The starting design is a 63-residue minibinder that lays two helices across the strands of its target, a DUF2513 domain-containing protein from Adlercreutzia equolifaciens.

Target sequence: MARLRTAETGRTSIMGAASSMRRDMDLVRRILIAMEESDDGVVDGEALVSDAHDLRSVAYHFAIMQQAGFLTAMVGDTVTGEVQSAFADGLTWQGQDFLASIRSDKVWAKIKLALRKSIGSASWETIRSVGVKLGTAALEAQLGI

Starting binder sequence: MKKSILDSFISLLEIIIERDGKYSEEERRFLKRIYEKLERKGEIDLKKFSEDNKDFLKDVFSN

Predicted starting complex, target first:
Amino acid sequence: MARLRTAETGRTSIMGAASSMRRDMDLVRRILIAMEESDDGVVDGEALVSDAHDLRSVAYHFAIMQQAGFLTAMVGDTVTGEVQSAFADGLTWQGQDFLASIRSDKVWAKIKLALRKSIGSASWETIRSVGVKLGTAALEAQLGI
Amino acid sequence: MKKSILDSFISLLEIIIERDGKYSEEERRFLKRIYEKLERKGEIDLKKFSEDNKDFLKDVFSN
């Protein structure tokens, strides 16, 4: 049985009827940047809550990013699926590489334009590949080559 | 309105305690890493919580 209520290292479960739970790549990027910028590498999901994303949404993103191998996370939820706490700790090498492909504001804007509505459903590898290509092109233009 | 990072950590511990205090070795290592980071930042104050949960906290954080 998959873990549905608490997350441990290597396992994250999503519970509840999240009728609007969708991957938001702007939040994914914010999470990666927050982890990179954290002095000790720990990020409290509560600090990422905004008008666009409640703690349940942040925890969902931690879960799918852990599944992708970008970070390790732990989510505490009740038996009814209420998320009470979420932590991310341990930005992996894969997470660092993925962030590198999308970190530049200019490159990120171009990725979003290139993928538009498809960015939410595009595979992680498609987004990374597009980011690398656009980043390489931007660097070559800057260097005159 | 937002919980402090200590309150968020206590919430995580309380969820585990409510589930009969059972946790995996992977969970223990994750919790220990967070605890140590909060301790280094001077943000840990578990005295009230630990008086009620000494055996649990000893088990998780000692060794």

The binder's first helix sets Ile5, Phe9, Leu12 and Ile15 against the target, and its second adds Phe30, Leu31 and Ile34. Most of these gather around target Met74 and Phe87. Nearby, binder Arg33 and Lys37 form salt bridges with target Asp89, and binder Lys41 pairs with target Asp40. Every structure and outcome here is computed, and nothing has been measured.

Each step mutates the incumbent, the best binder so far.

## Step 1

What does Ser11Glu + Arg19Pro do to the starting design?

It is predicted to be damaging and is not kept. Binder position 11 only grazes target Gln84 and Ser85 before and after, while position 19 goes from no stable contact to brushing target Arg3. These contacts explain little, but proline lacks a backbone NH and may unsettle the first helix.

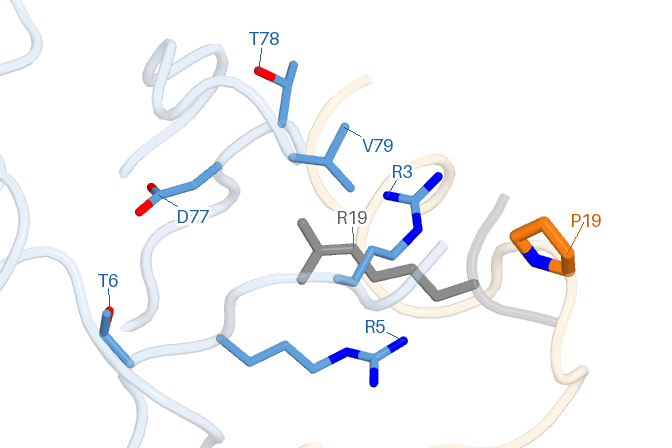
Arg19Pro near target Arg3, Arg5 and Asp77, with the old side chain gray, the new one orange and target residues blue. Only one of the repeated predictions is pictured each time, with dashes for its possible hydrogen bonds; some don't hold up in repeat predictions, and the text doesn't count them.

## Step 2

How does Ser8Thr + Phe9Gln fare?

It brings a large predicted loss, and the variant cannot be reliably placed on the target. In the incumbent, Ser8 hydrogen-bonds to target Asp44 and joins binder Phe9 against target Phe87. Threonine's extra methyl may crowd that spot, and polar glutamine may be a poor partner for the ring.

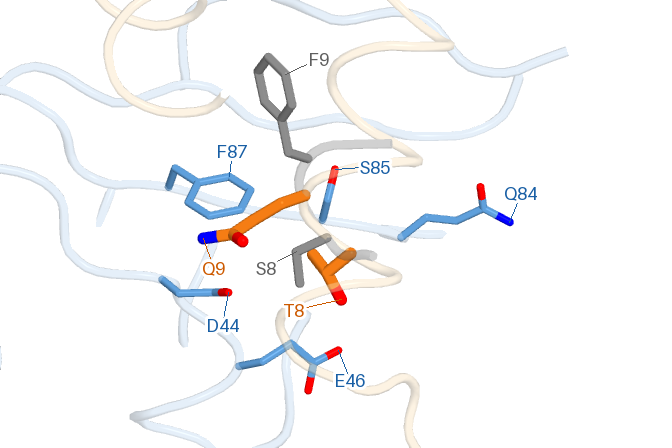
Ser8Thr + Phe9Gln beside target Asp44, Ser85 and Phe87.

## Step 3

What follows from Lys2Asp + Ser8Lys?

The pair is predicted to be severely damaging, leaving no trustworthy pose. Binder Lys2 normally rests against target Glu46 and Val49, where aspartate could be repelled by the glutamate. At position 8, a long lysine may not fit where serine bonds to target Asp44, despite its complementary charge.

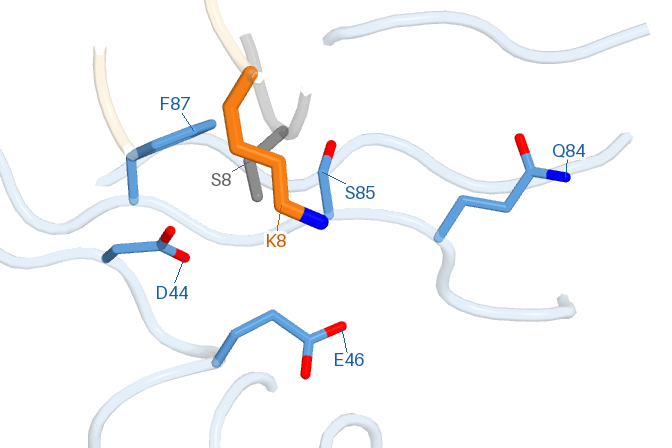
Ser8Lys with target Asp44, Glu46 and Phe87.

## Step 4

How does Ile5Val + Ile15Asp compare with the incumbent?

The predicted loss is large, and the binder's placement becomes uncertain. Its Ile5 had touched target Asp44 and Phe87, and its Ile15 had covered target Gly76, Asp77 and Gln84. Valine trims just one carbon, whereas aspartate replaces a hydrophobic group with a negative charge beside another, plausibly the harsher change.

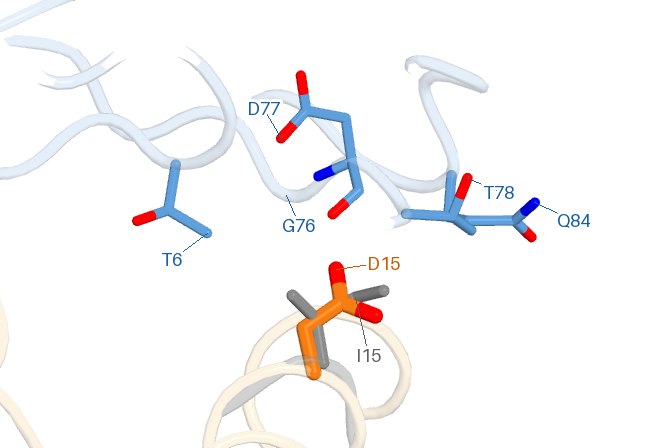
Ile15Asp, overlaid on the incumbent's pose, near target Gly76, Asp77 and Gln84.

## Step 5

What happens with Leu12Tyr + Ser24Asp?

This is predicted to be highly damaging, with no dependable bound arrangement. Binder Leu12 fits against target Met74 and Ser85, a space that may be too tight for tyrosine. Binder Ser24 sits in a loop without lasting target contact, so it is the less obvious suspect, though it cannot be cleared.

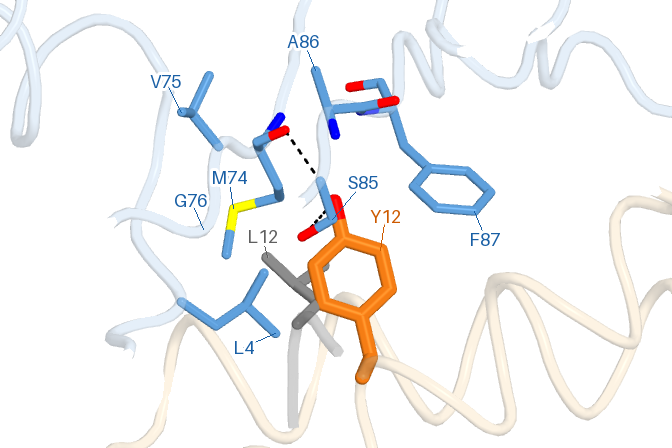
Leu12Tyr among target Met74, Ser85 and Phe87.

## Step 6

What is the effect of Ile34Glu + Lys37Arg?

A steep predicted loss follows, and no reliable pose emerges. On the binder's second helix, Ile34 had leaned on target Val42, Phe87 and Asp89. Glutamate would remove that hydrophobic cover and put one acid beside another. Arginine preserves the charge that binder Lys37 offers target Asp89, though perhaps not the geometry.

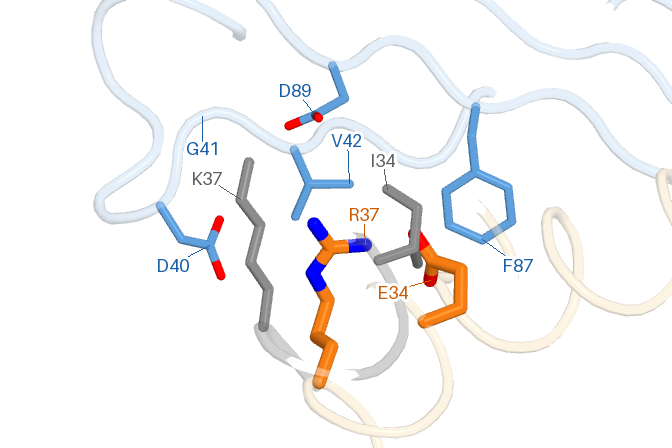
Ile34Glu + Lys37Arg, superimposed on the incumbent's pose, with target Asp40, Val42, Phe87 and Asp89.

## Step 7

Where does Lys2Glu + Arg33Lys leave the design?

It is predicted to be very damaging, and the docking is unresolved. As in step 3, an acid replaces binder Lys2 next to target Glu46, suggesting repulsion. Lysine at position 33 could in principle keep arginine's salt bridge to target Asp89, but this step cannot separate the mutations.

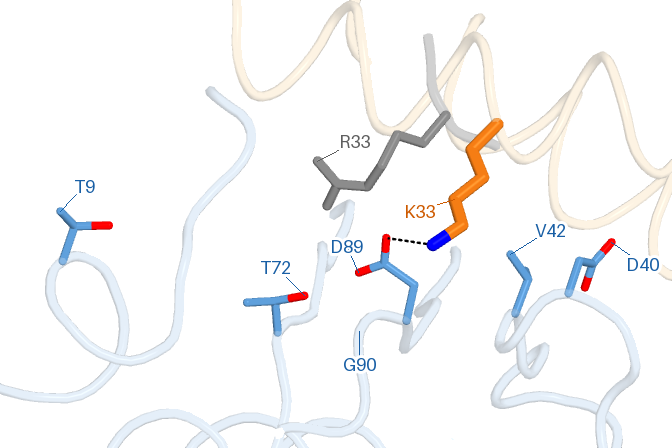
Arg33Lys near target Val42, Thr72 and Asp89.

## Step 8

How does the binder take Ser11Thr + Ile15Arg?

It suffers a large predicted loss and has no convincing pose. Binder Ser11 hardly meets the target, whereas Ile15 lies directly on target Gly76, Asp77 and Gln84. Arginine might seem a match for that aspartate, but compact hydrophobic packing may matter more here than opposite charges.

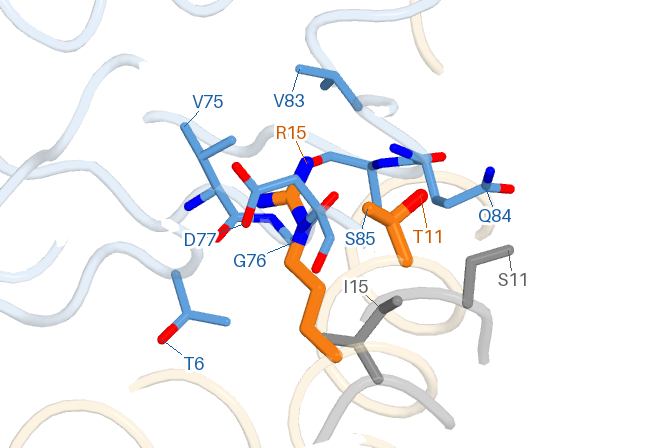
Ser11Thr + Ile15Arg, placed on the incumbent's pose, beside target Gly76, Asp77 and Gln84.

## Step 9

What comes of Leu31Asn + Lys41Gln?

Together they are predicted to be strongly damaging, and the complex is no longer well defined. Binder Leu31 had offered a nonpolar surface to target Met74, which asparagine would imitate poorly. Neutral glutamine cannot reproduce the salt bridge from binder Lys41 to target Asp40. Either change could be responsible.

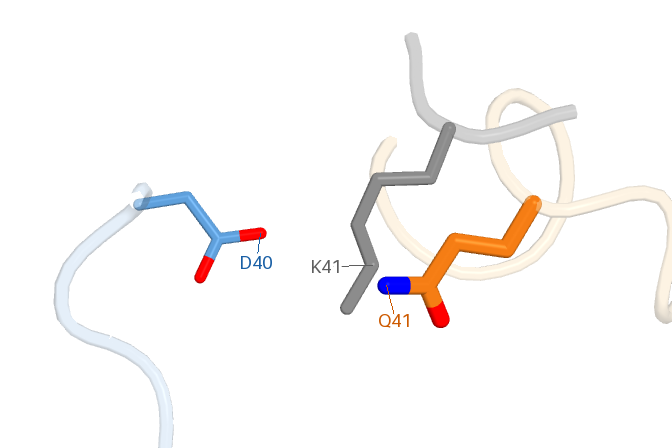
Lys41Gln, overlaid on the incumbent's pose, with target Asp40.

## Step 10

Does Ile15Leu + Arg19Thr make a difference?

Yes, it gives a predicted loss. Binder Leu15 still meets target Gly76, Asp77 and Gln84, and binder Thr19 just skims target Thr9. Farther away, binder Lys2 leaves target Glu46, and binder Ser8 loses its backbone hydrogen bond to target Ser85. Leucine's different branching may alter how the helix sits.

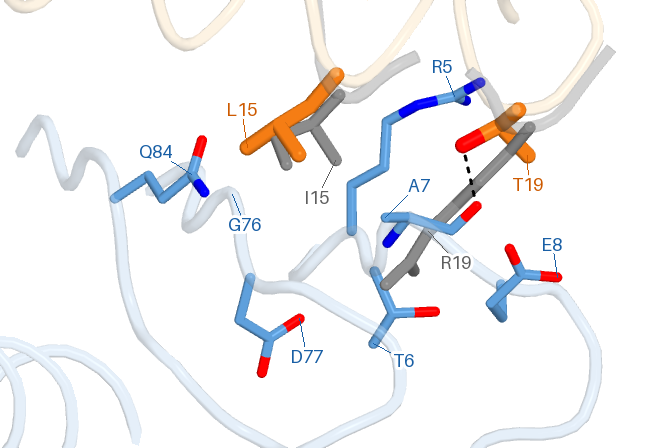
Ile15Leu + Arg19Thr with target Thr6, Gly76, Asp77 and Gln84.

## Step 11

What about Arg19Leu + Glu27Pro?

The result is a heavy predicted loss, without a credible pose. Binder Arg19 has no regular partner in the incumbent, while Glu27 rests on target Met74. Proline could disturb both that contact and the second helix's backbone, although leucine's share is unknown.

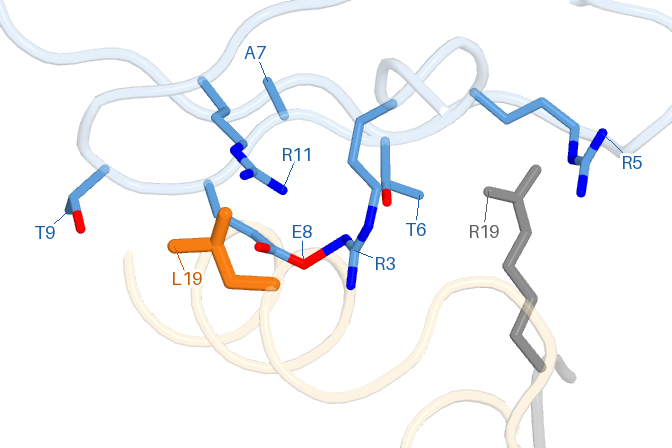
Arg19Leu, superimposed on the incumbent's pose, near target Arg3, Arg5 and Thr6.

## Step 12

How does Ile5Val + Glu26Met turn out?

It is predicted to be damaging, so the starting design remains the incumbent. Binder Val5 keeps target Phe87 but no longer reaches target Asp44, and binder Ile34 parts from target Asp89. Binder Met26 newly touches target Met1, and binder Lys3 gains a backbone hydrogen bond to target Glu46, apparently without compensating. Since a pose survives with valine, Ile15Asp looks the likelier cause of the larger loss in step 4.

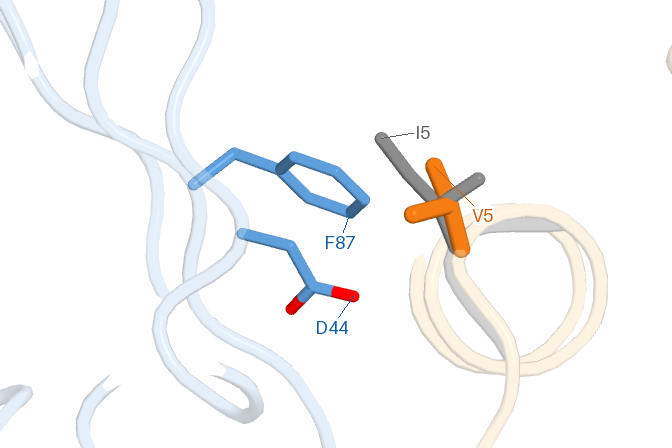
Ile5Val beside target Asp44 and Phe87.

## Step 13

What does Lys22Ile + Asn63Gln change?

It is predicted to be advantageous, and this variant becomes the incumbent. Both positions lie in binder loops, with no sustained target contact before or after. Elsewhere, binder Lys2 loses its hydrogen bond to the backbone of target Val49. The contacts do not explain the gain.

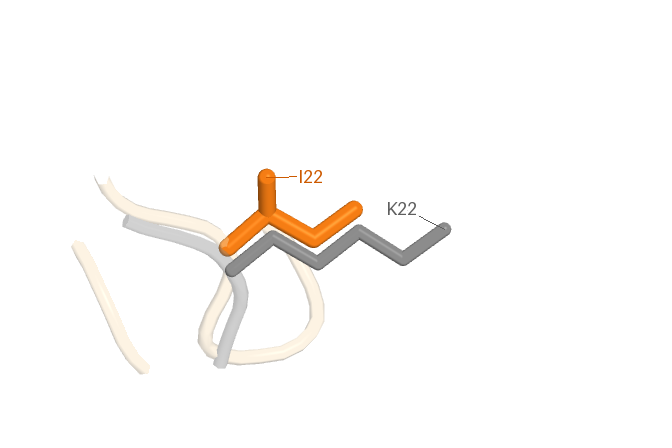
Lys22Ile, with no target residue near enough to draw.

## Step 14

How does Ile5Met + Arg33Lys perform on this incumbent?

It yields a predicted gain, and both mutations are carried forward. Flexible Met5 retains the binder's contacts with target Asp44 and Phe87. Binder Lys33 keeps the salt bridge to target Asp89 and now also lies against that residue and target Val42.

Binder Phe30 reaches target Ala88, and binder Lys2 regains its hold on target Val49. In exchange, binder Ser8, Phe9 and Ile15 lose interactions with target Asp44, Phe87 and Thr78, respectively. Closer packing of the second helix may explain the gain, but neither mutation can be credited alone. The result also casts suspicion on Lys2Glu in step 7.

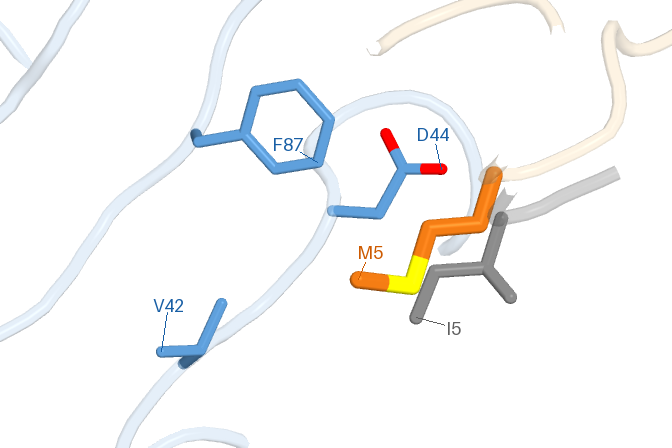
Ile5Met with target Val42, Asp44 and Phe87.

## Step 15

What results from Ile16Phe + Phe30Ser?

The predicted loss is large, and the incumbent stays. Binder position 16 touches target Leu4 either way. Binder Phe30, however, had spanned target Thr72 to Met74 and Phe87 to Asp89, while serine manages only contact with Met74 and a hydrogen bond to Asp89. Binder Lys33 also trades its salt bridge with target Asp89 for a hydrogen bond to that residue's backbone. The new bonds seem a poor substitute for the ring's broad coverage.

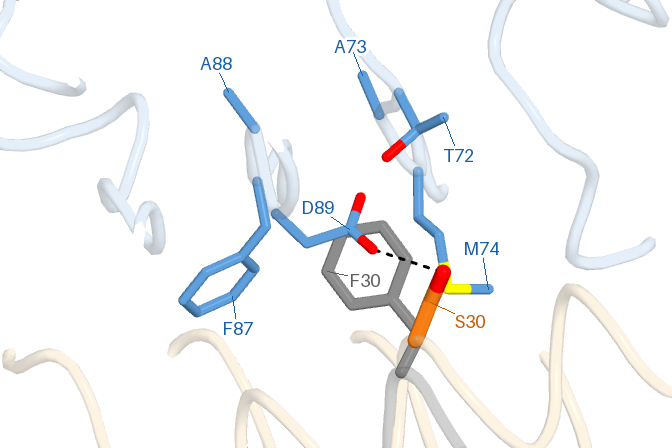
Phe30Ser against target Thr72, Met74, Phe87 and Asp89.

## Step 16

And what does Ile15Ser + Ile16Phe do?

It is predicted to be severely damaging, and the binder shifts on the target. Binder Ser15 keeps target Gly76 and hydrogen-bonds to the backbone of target Asp77, but loses isoleucine's packing against Asp77 and Gln84. Binder position 16 moves from target Leu4 to Met74, and binder Arg19 approaches the similarly charged target Arg11. A lost hydrophobic anchor is plausible, but Ile16Phe, shared with step 15, may contribute to both losses.

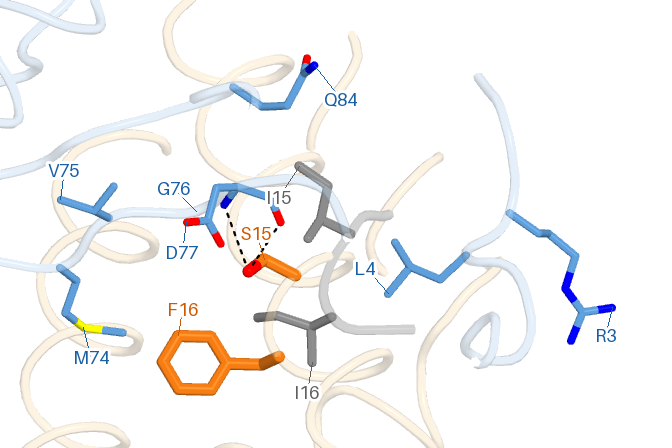
Ile15Ser + Ile16Phe near target Leu4, Met74, Gly76 and Asp77.

## Step 17

How does Ser4Lys + Asp20Glu affect the design?

It produces a large predicted loss and is discarded. Both are binder loop positions: 4 only brushes target Asp44, and 20 has no consistent partner, before or after. Binder Ile15 nevertheless comes away from target Asp77 and Gln84, which may outweigh new contacts made by binder Lys3, Ser8 and Leu12. How the mutations cause this is unclear.

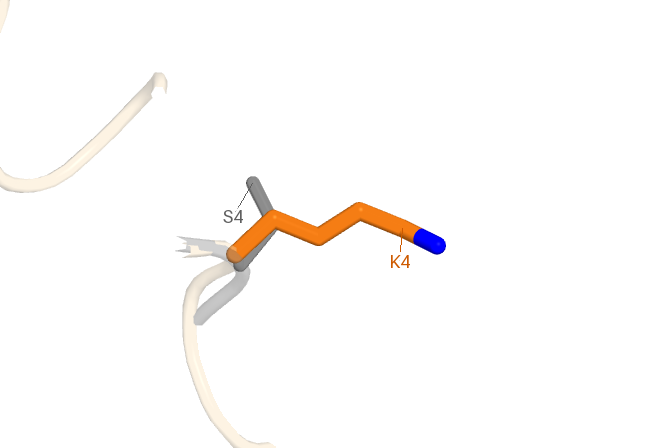
Ser4Lys, with no target residue close enough to show.

## What the target wants

The best design overall comes from step 14 and carries Ile5Met + Lys22Ile + Arg33Lys + Asn63Gln. It is a large predicted gain over the start, with a confidently modelled interface.

Final binder sequence: MKKSMLDSFISLLEIIIERDGIYSEEERRFLKKIYEKLERKGEIDLKKFSEDNKDFLKDVFSQ

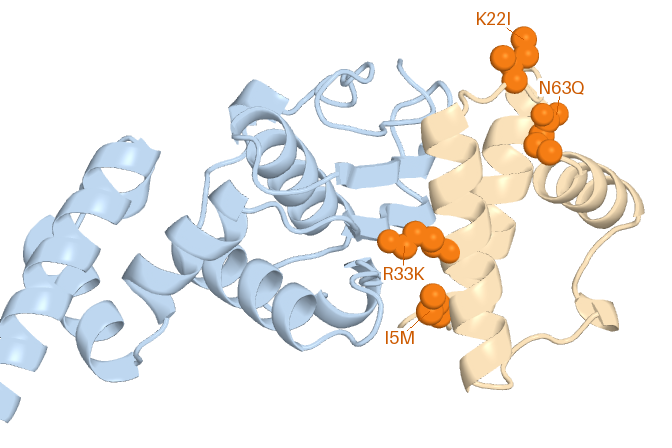
The whole final complex, with the target pale blue, the binder pale orange and side chains that differ from the start as orange spheres.

Because the mutations come in pairs, lessons about single positions are inferences. The predictions favor a hydrophobic binder face over target Met74 and Phe87: a broad aromatic ring at position 30, aliphatic side chains at 12, 31 and 34, and methionine or isoleucine at 5, with a small serine at 8. They also favor isoleucine at binder position 15, over target Gly76, Asp77 and Gln84, since every variant replacing it fares worse, even the one with leucine.

Around that core, they favor positive charge facing the target's acids. In the final model, binder Lys33 pairs with target Asp89, and binder Lys37 and Arg40 with target Asp40. They disfavor acids at binder positions 2, 15 and 34, polar replacements in the hydrophobic face, bulkier residues at 8, 12 and 16, and proline in either helix. Loop positions deserve attention too, since changes with little direct target contact accompany both a predicted gain and a large predicted loss.